The target is a transferase from Eubacteriales.

Target sequence: MLEYSPVTSWHDTEKYPVVSPSAFIHETAILIGNIIIEDDVIIHPGAIIRADEGSPITIGKGTNVQDGVIMHCLLGSSIDIGSNCSIAHGAVIHGPCRVGDNCFIGFNAVLLKAELGSGSFVSHCALVTEVSVGDNKYVPPSAIIDMPTKALHLVNTTNSHFEFSRDVLGANEELRNGYRLQERTDMKHVFSIVHNTGNTYTHSKKSGTG

Starting binder sequence: MDLYDEAAEAYRRRGGRGPLDPRMEAILRRHFSRVRTDAEAEEALERAYDDLEAAGIAIQQYRHLIQEIVIQLRARQR

Predicted starting complex, target first:
Amino acid sequence: MLEYSPVTSWHDTEKYPVVSPSAFIHETAILIGNIIIEDDVIIHPGAIIRADEGSPITIGKGTNVQDGVIMHCLLGSSIDIGSNCSIAHGAVIHGPCRVGDNCFIGFNAVLLKAELGSGSFVSHCALVTEVSVGDNKYVPPSAIIDMPTKALHLVNTTNSHFEFSRDVLGANEELRNGYRLQERTDMKHVFSIVHNTGNTYTHSKKSGTG
Amino acid sequence: MDLYDEAAEAYRRRGGRGPLDPRMEAILRRHFSRVRTDAEAEEALERAYDDLEAAGIAIQQYRHLIQEIVIQLRARQR
């Protein structure tokens, strides 16, 4: 569901999400306000992205936002998610946040007032708050990265992390394509009303891209 | 009455909001203006999706409006 942001005492203009033609948004996802969804993005069931205080949330090309992810930003803060990121199940991103390209944000991880350099891997249940994390950094499971010295001492990601992240992106690209096709097919099948009797009749969909 | 106008009105009554792209409106009006049968509706929907995609229109943003067109087509066949 896509919705306008409300008018408030500090923001007198309604904003509405802008979605790229190649993106897919599950119908149970809720997107409210000043949101920009770039090419080839997929938004999974039950995700909630709310930019209702004026500042934008931008989700870069090819990024997947998995089920139950919550994104919210305040007046004067924004969320910028780079290209080809994976924001995994139940993660919370609360602005201001900047996430570089090719990042993985793990299950139930929390970013609050955080910056992540490109290629960084935040493991499940980690908290990254009020710090800048460099490029290609590994945040271990359940880690609390709340000071610059902790961020500076993070080790780099490995090839294993890169391969995992690539596999997640590939799976989500297939899912995006599959869901887009399924939705188009389901709309046409409304007109193919043949109940099973012992001789099942269904109308074949037309071949080609659509 | 124009099927698109009925669908757009029903879409708004069901809480549908947001700007409607005039190119999308023109494409949908063109394909559904003379539809009478289920076979014609299925073909019109197929061609409308093709034209929307070729125009670079975000079909996902208009999913519920397209659903209303389908509902209104079904209602007219009673």

All structures and effects on binding described here are computed, and none has been tested by experiment.

With V70S applied to helix 4 of the starting binder, binding is presumably enhanced. Valine lies against the target's V190 and F191. Serine keeps these contacts and adds a hydrogen bond to the V190 backbone, which may explain the gain, although contacts elsewhere also rearrange. This variant becomes the parent, the design on which further mutations are made.

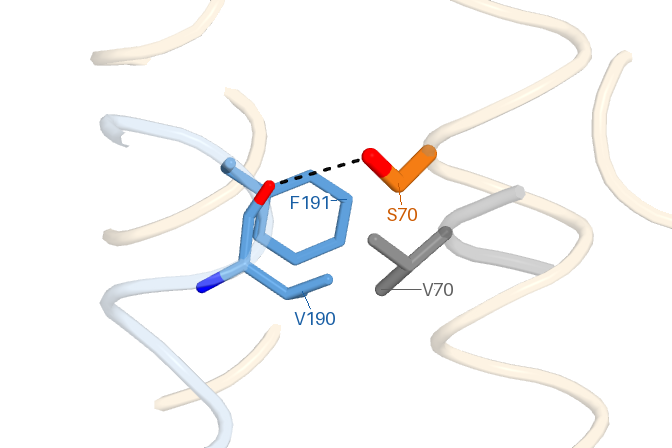
V70S beside the target's V190 and F191, with the old side chain in gray, the new one in orange and target residues in blue. Each close-up shows one of several predicted models, with close polar atoms joined by dashes; only those that persist from model to model count as bonds in the text.

The mutation I59R, also in helix 4, brings a large predicted decline in binding. Isoleucine rests against the target's E183 and M187. Arginine still reaches E183, but leaves M187 and brings its positive charge close to the target's R180. Repulsion and the loss of a hydrophobic contact probably both contribute.

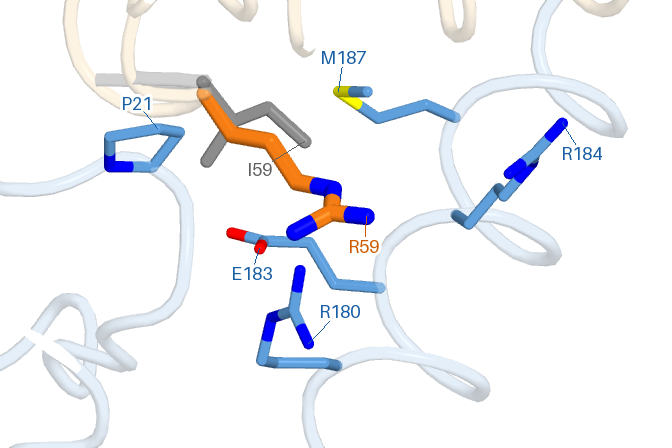
I59R with the target's R180, E183, R184 and M187.

When placed in the parent, A58R seems highly unfavorable to binding. This loop alanine touches the target's V19, and arginine extends the contact to P21. Elsewhere, the binder's Y49 loses a hydrogen bond to the backbone of the target's R184, and I59 leaves the target's E183. Accommodating the long side chain may disturb the surrounding interface.

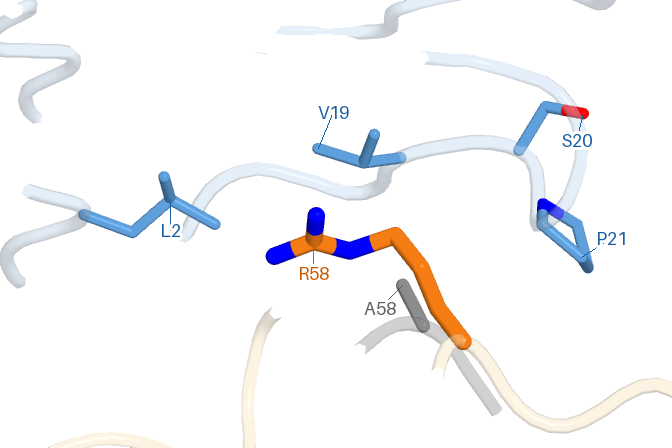
A58R with the target's V19, S20 and P21.

The variant combining R17I, P19M and R63I is predicted to be a far weaker binder than the parent. It cannot be placed reliably on the target, so its contacts are unknown. In the parent, the loop residue R17 grazes the target's Y4, P19 rests against its Y4 and Y16, and R63 in helix 4 forms a salt bridge with its E183. Isoleucine cannot make that bridge, but the mutations' separate effects are unresolved.

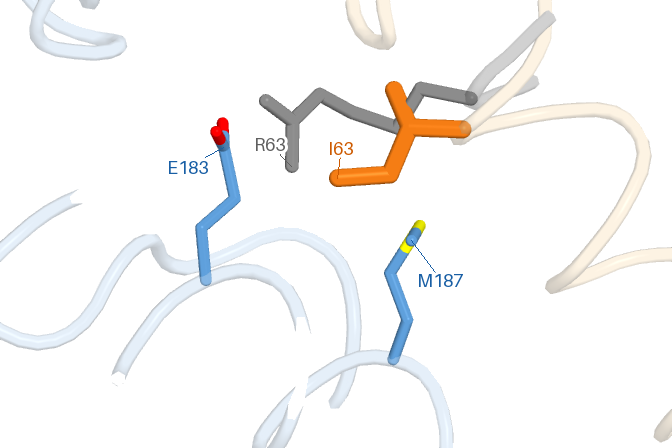
R63I with the target's E183 and M187.

In simulations of the complex, the variant carrying D38N, L45F and I57F is predicted to bind more favorably than the parent. In helix 3, N38 keeps the aspartate's contact with the target's F191 and donates a hydrogen bond to its backbone, as an amide can and a carboxylate cannot. F45 retains the leucine's contacts with the target's M187 and K188 but exchanges F191 for R184, offering a broad face to these long side chains. Loop residue 57 only brushes the target's P21 before and after. No single mutation can be credited, and all three pass into the new parent.

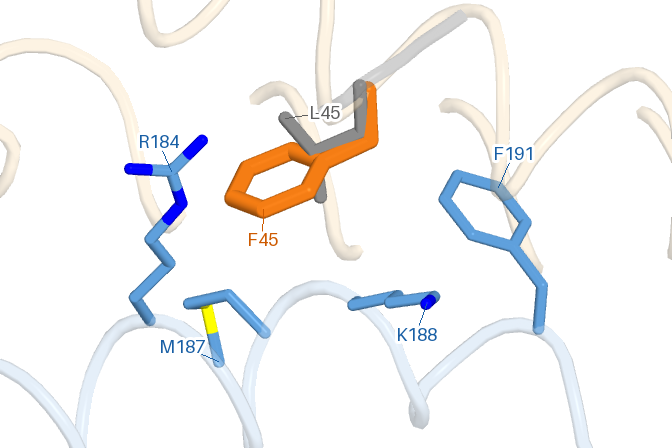
L45F with the target's R184, M187, K188 and F191.

The I69V variant's modeled grip on the target is about as tight as before. Both side chains contact the target's F191 from helix 4, so the extra carbon of isoleucine appears dispensable. The binder's R63 and I66 gain contact with the target's M187 without evident benefit, and the parent keeps I69.

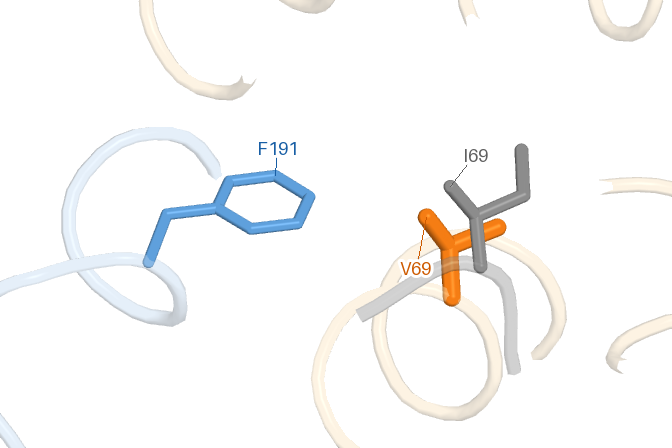
I69V beside the target's F191.

With G56A applied, binding is presumably much reduced. The loop glycine only skims the target's V19 and P21, and the variant yields no trustworthy arrangement of the complex. Such marginal contacts do not explain the result. The loop may need a backbone conformation that glycine adopts easily, or may lack room for a methyl group.

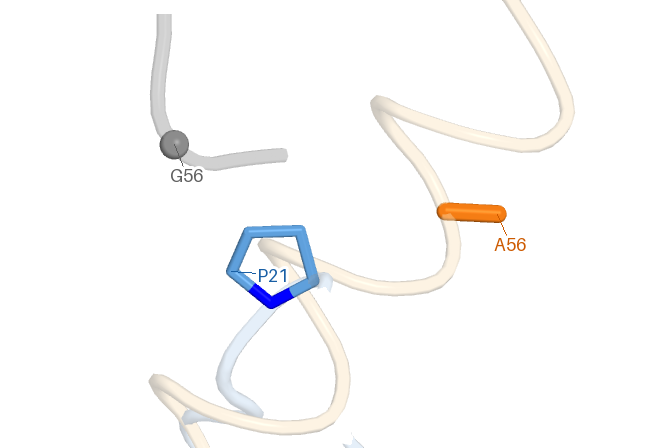
G56A near the target's P21, with the variant laid onto the parent's pose.

For P19I, the computed outcome is a decline in binding. The binder's loop proline lies against the target's Y4 and Y16, whereas isoleucine reaches only Y16. The binder's Q60 also loses contact with the target's L2. Proline's compact, rigid ring probably fits this aromatic pair better than a branched chain does.

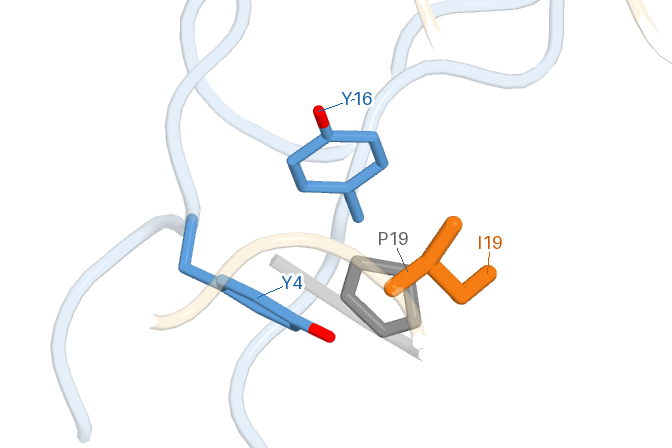
P19I with the target's Y4 and Y16.

It seems that Y49F is strongly unfavorable to binding. From helix 3, the tyrosine hydrogen-bonds to the target's R180 and lies along R184. Phenylalanine touches R184 and M187 but lacks the hydroxyl needed for that bond. The binder shifts on the target, and its N38 and E42 lose hydrogen bonds to the target's F191 backbone and S192, respectively. The hydroxyl may therefore help to position the whole helix.

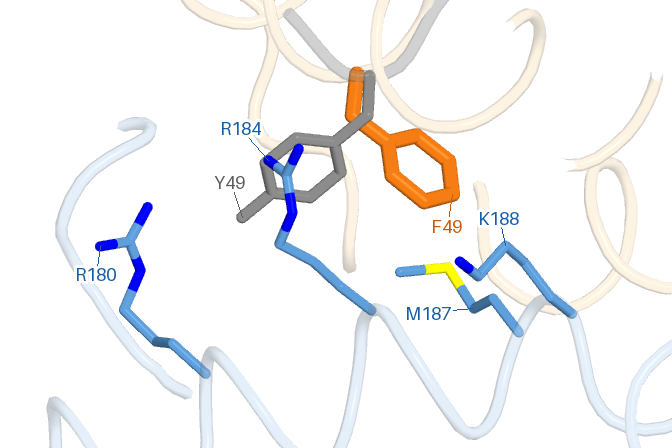
Y49F with the target's R180, R184, M187 and K188.

As a variant of the parent, E46K is expected to bind far more weakly. The glutamate in helix 3 forms salt bridges with the target's R184 and K188. Lysine loses both and only grazes R184, as fits a positive charge facing a basic patch. A new salt bridge between the binder's R17 and the target's E14 evidently does not compensate.

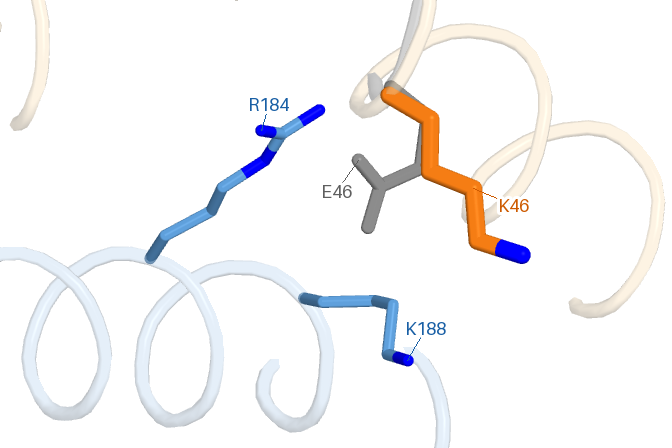
E46K facing the target's R184 and K188.

In simulations, the F32M variant is predicted to bind much less favorably than the parent. Either residue reaches the target's F191 from helix 2, but the binder's N38 now loses both its contact and its hydrogen bond with F191, and P19 leaves the target's Y4. A rigid aromatic ring may organize the site around F191 in a way that flexible methionine cannot.

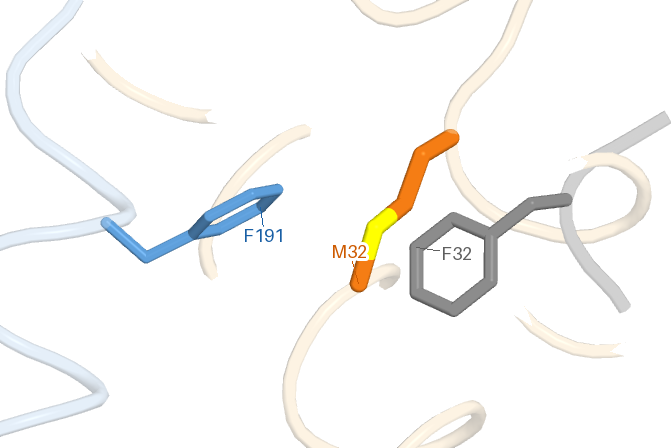
F32M beside the target's F191.

With R17W, N38L and A58T together, the predicted grip on the target is much looser than before. Residue 17 trades a faint contact with the target's Y4 for an equally faint one with Y16. L38 touches the target's F191 and I193 but cannot make the asparagine's backbone hydrogen bond. T58 gives up the alanine's contact with the target's V19 and merely brushes S20, P21 and A23. Either loss could matter, and the decline cannot be assigned to one mutation.

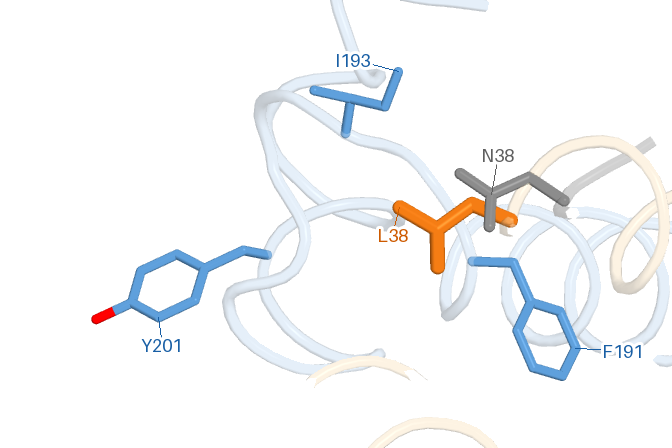
N38L with the target's F191, I193 and Y201.

With E42R applied, binding is presumably maintained. Both side chains extend from helix 3 along the target's K188 and F191, and a hydrogen bond to its S192 is replaced by one to the F191 backbone. In contrast to position 46, this site appears to accept either charge on a long polar side chain. The parent retains E42.

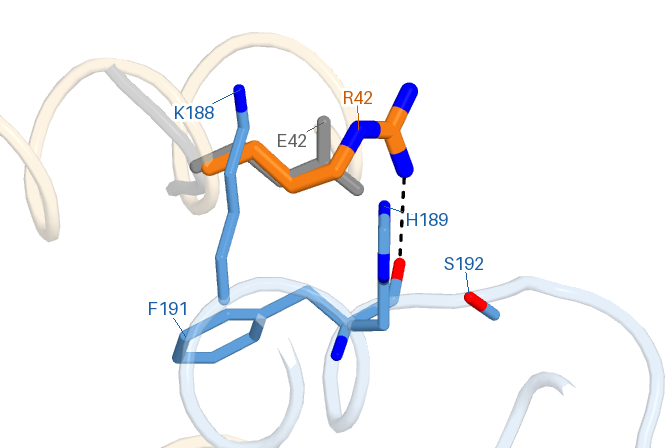
E42R with the target's K188, F191 and S192.

Combining N38D, E42L and S70V brings a steep decline in computed binding. D38 loses the hydrogen bond to the target's F191 backbone and almost all contact with that residue. L42 still lies against the target's K188 and F191 but cannot hydrogen-bond to S192. Residue 70 touches the target's V190 and F191 as either serine or valine. Two of the mutations restore starting residues, and the result suggests that this end of the target's helix favors hydrogen-bonding partners, without showing which matters most.

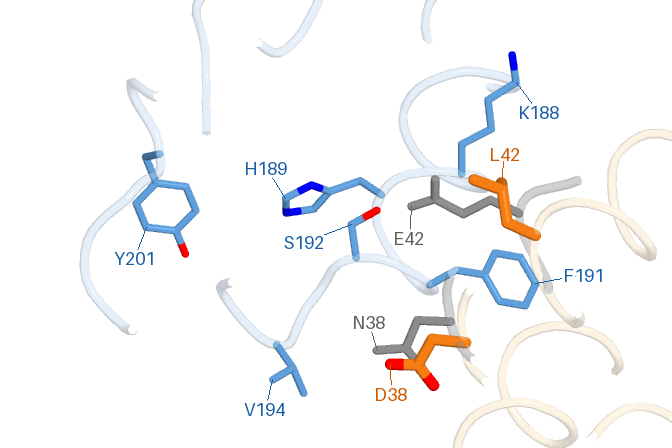
E42L and N38D with the target's K188, F191 and S192.

When placed in the parent, E46D seems favorable to binding. Aspartate preserves the salt bridges to the target's R184 and K188. The binder's R63 and I66 gain contact with the target's M187, but they also do so in the neutral I69V variant, so the contacts do not readily explain the improvement. The shorter side chain may hold the same charge in place with less loss of freedom. This variant becomes the parent.

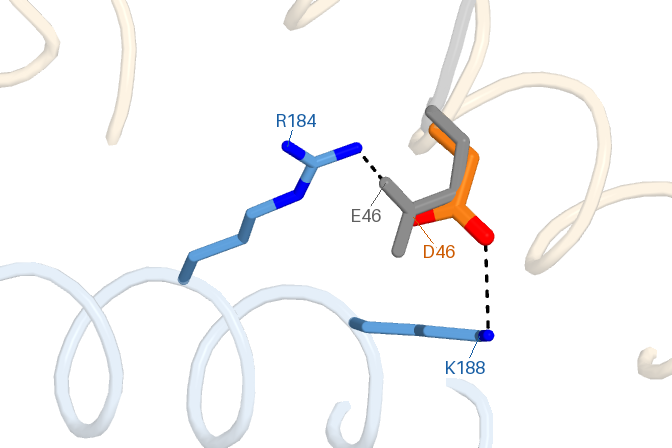
E46D facing the target's R184 and K188.

The G56Y variant is predicted to bind far more weakly than the parent. The loop glycine has only a glancing contact with the target's P21, and with tyrosine the binder finds no dependable position on the target. Since alanine is also poorly tolerated, the loop probably depends on glycine's backbone freedom or on the absence of any side chain.

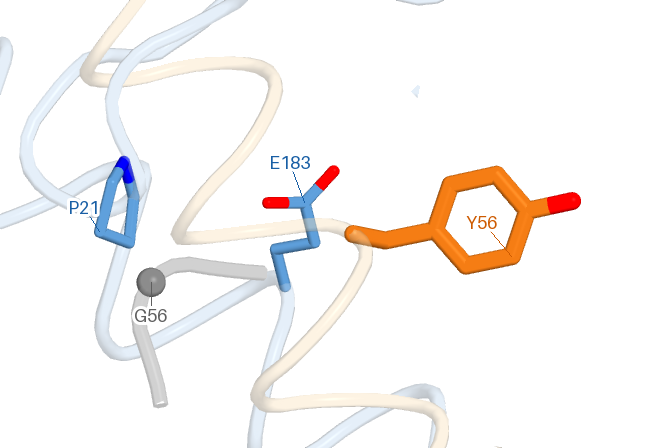
G56Y near the target's P21 and E183, with the variant laid onto the parent's pose.

The best design overall carries D38N, L45F, E46D, I57F and V70S. It is predicted to bind far better than the starting design, and its interface is modeled with confidence.

Final binder sequence: MDLYDEAAEAYRRRGGRGPLDPRMEAILRRHFSRVRTNAEAEEAFDRAYDDLEAAGFAIQQYRHLIQEISIQLRARQR

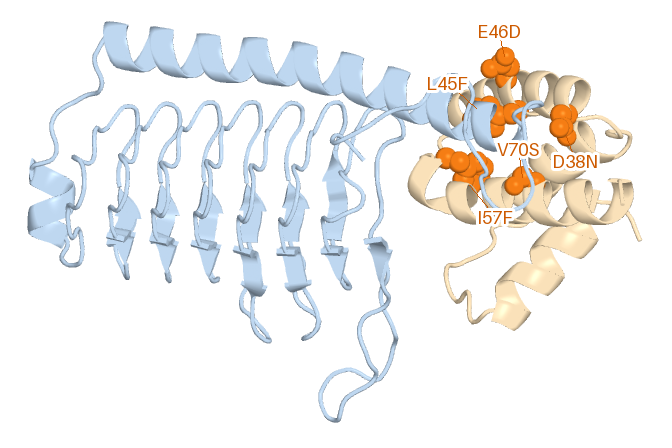
The final complex, with the target in pale blue, the binder in pale orange and the side chains that differ from the start as orange spheres.

The predictions favor a binder that follows the changing chemistry of the target's helix from R180 to F191. Its basic residues call for acidic partners: the binder's D46 pairs with R184 and K188, D50 with R184, and E53 with R180. Of these positions only 46 is varied, and there aspartate is preferred to glutamate, while lysine is strongly disfavored. The binder's Y49 needs its hydroxyl, which reaches the target's R180, and R63 supplies a positive partner for the target's E183.

The target's M187 and F191 favor hydrophobic cover, provided by the binder's F45, I59 and I66 at M187 and by F32, A41, I66 and I69 at F191. Position 32 prefers phenylalanine to methionine, whereas position 69 tolerates valine. Polar residues are favored around this cover: serine at 70, a long side chain of either charge at 42 and, less certainly, asparagine at 38. The hydrogen bonds seen earlier for these residues are absent from the final model, so their role remains tentative.

In the binder's loops, the predictions favor proline at 19 against the target's Y4 and Y16, alanine at 58 against its V19, and glycine at 56. They argue against adding a side chain at 56, enlarging residue 58, or placing a positive charge at 46 or 59, where it faces the target's basic residues.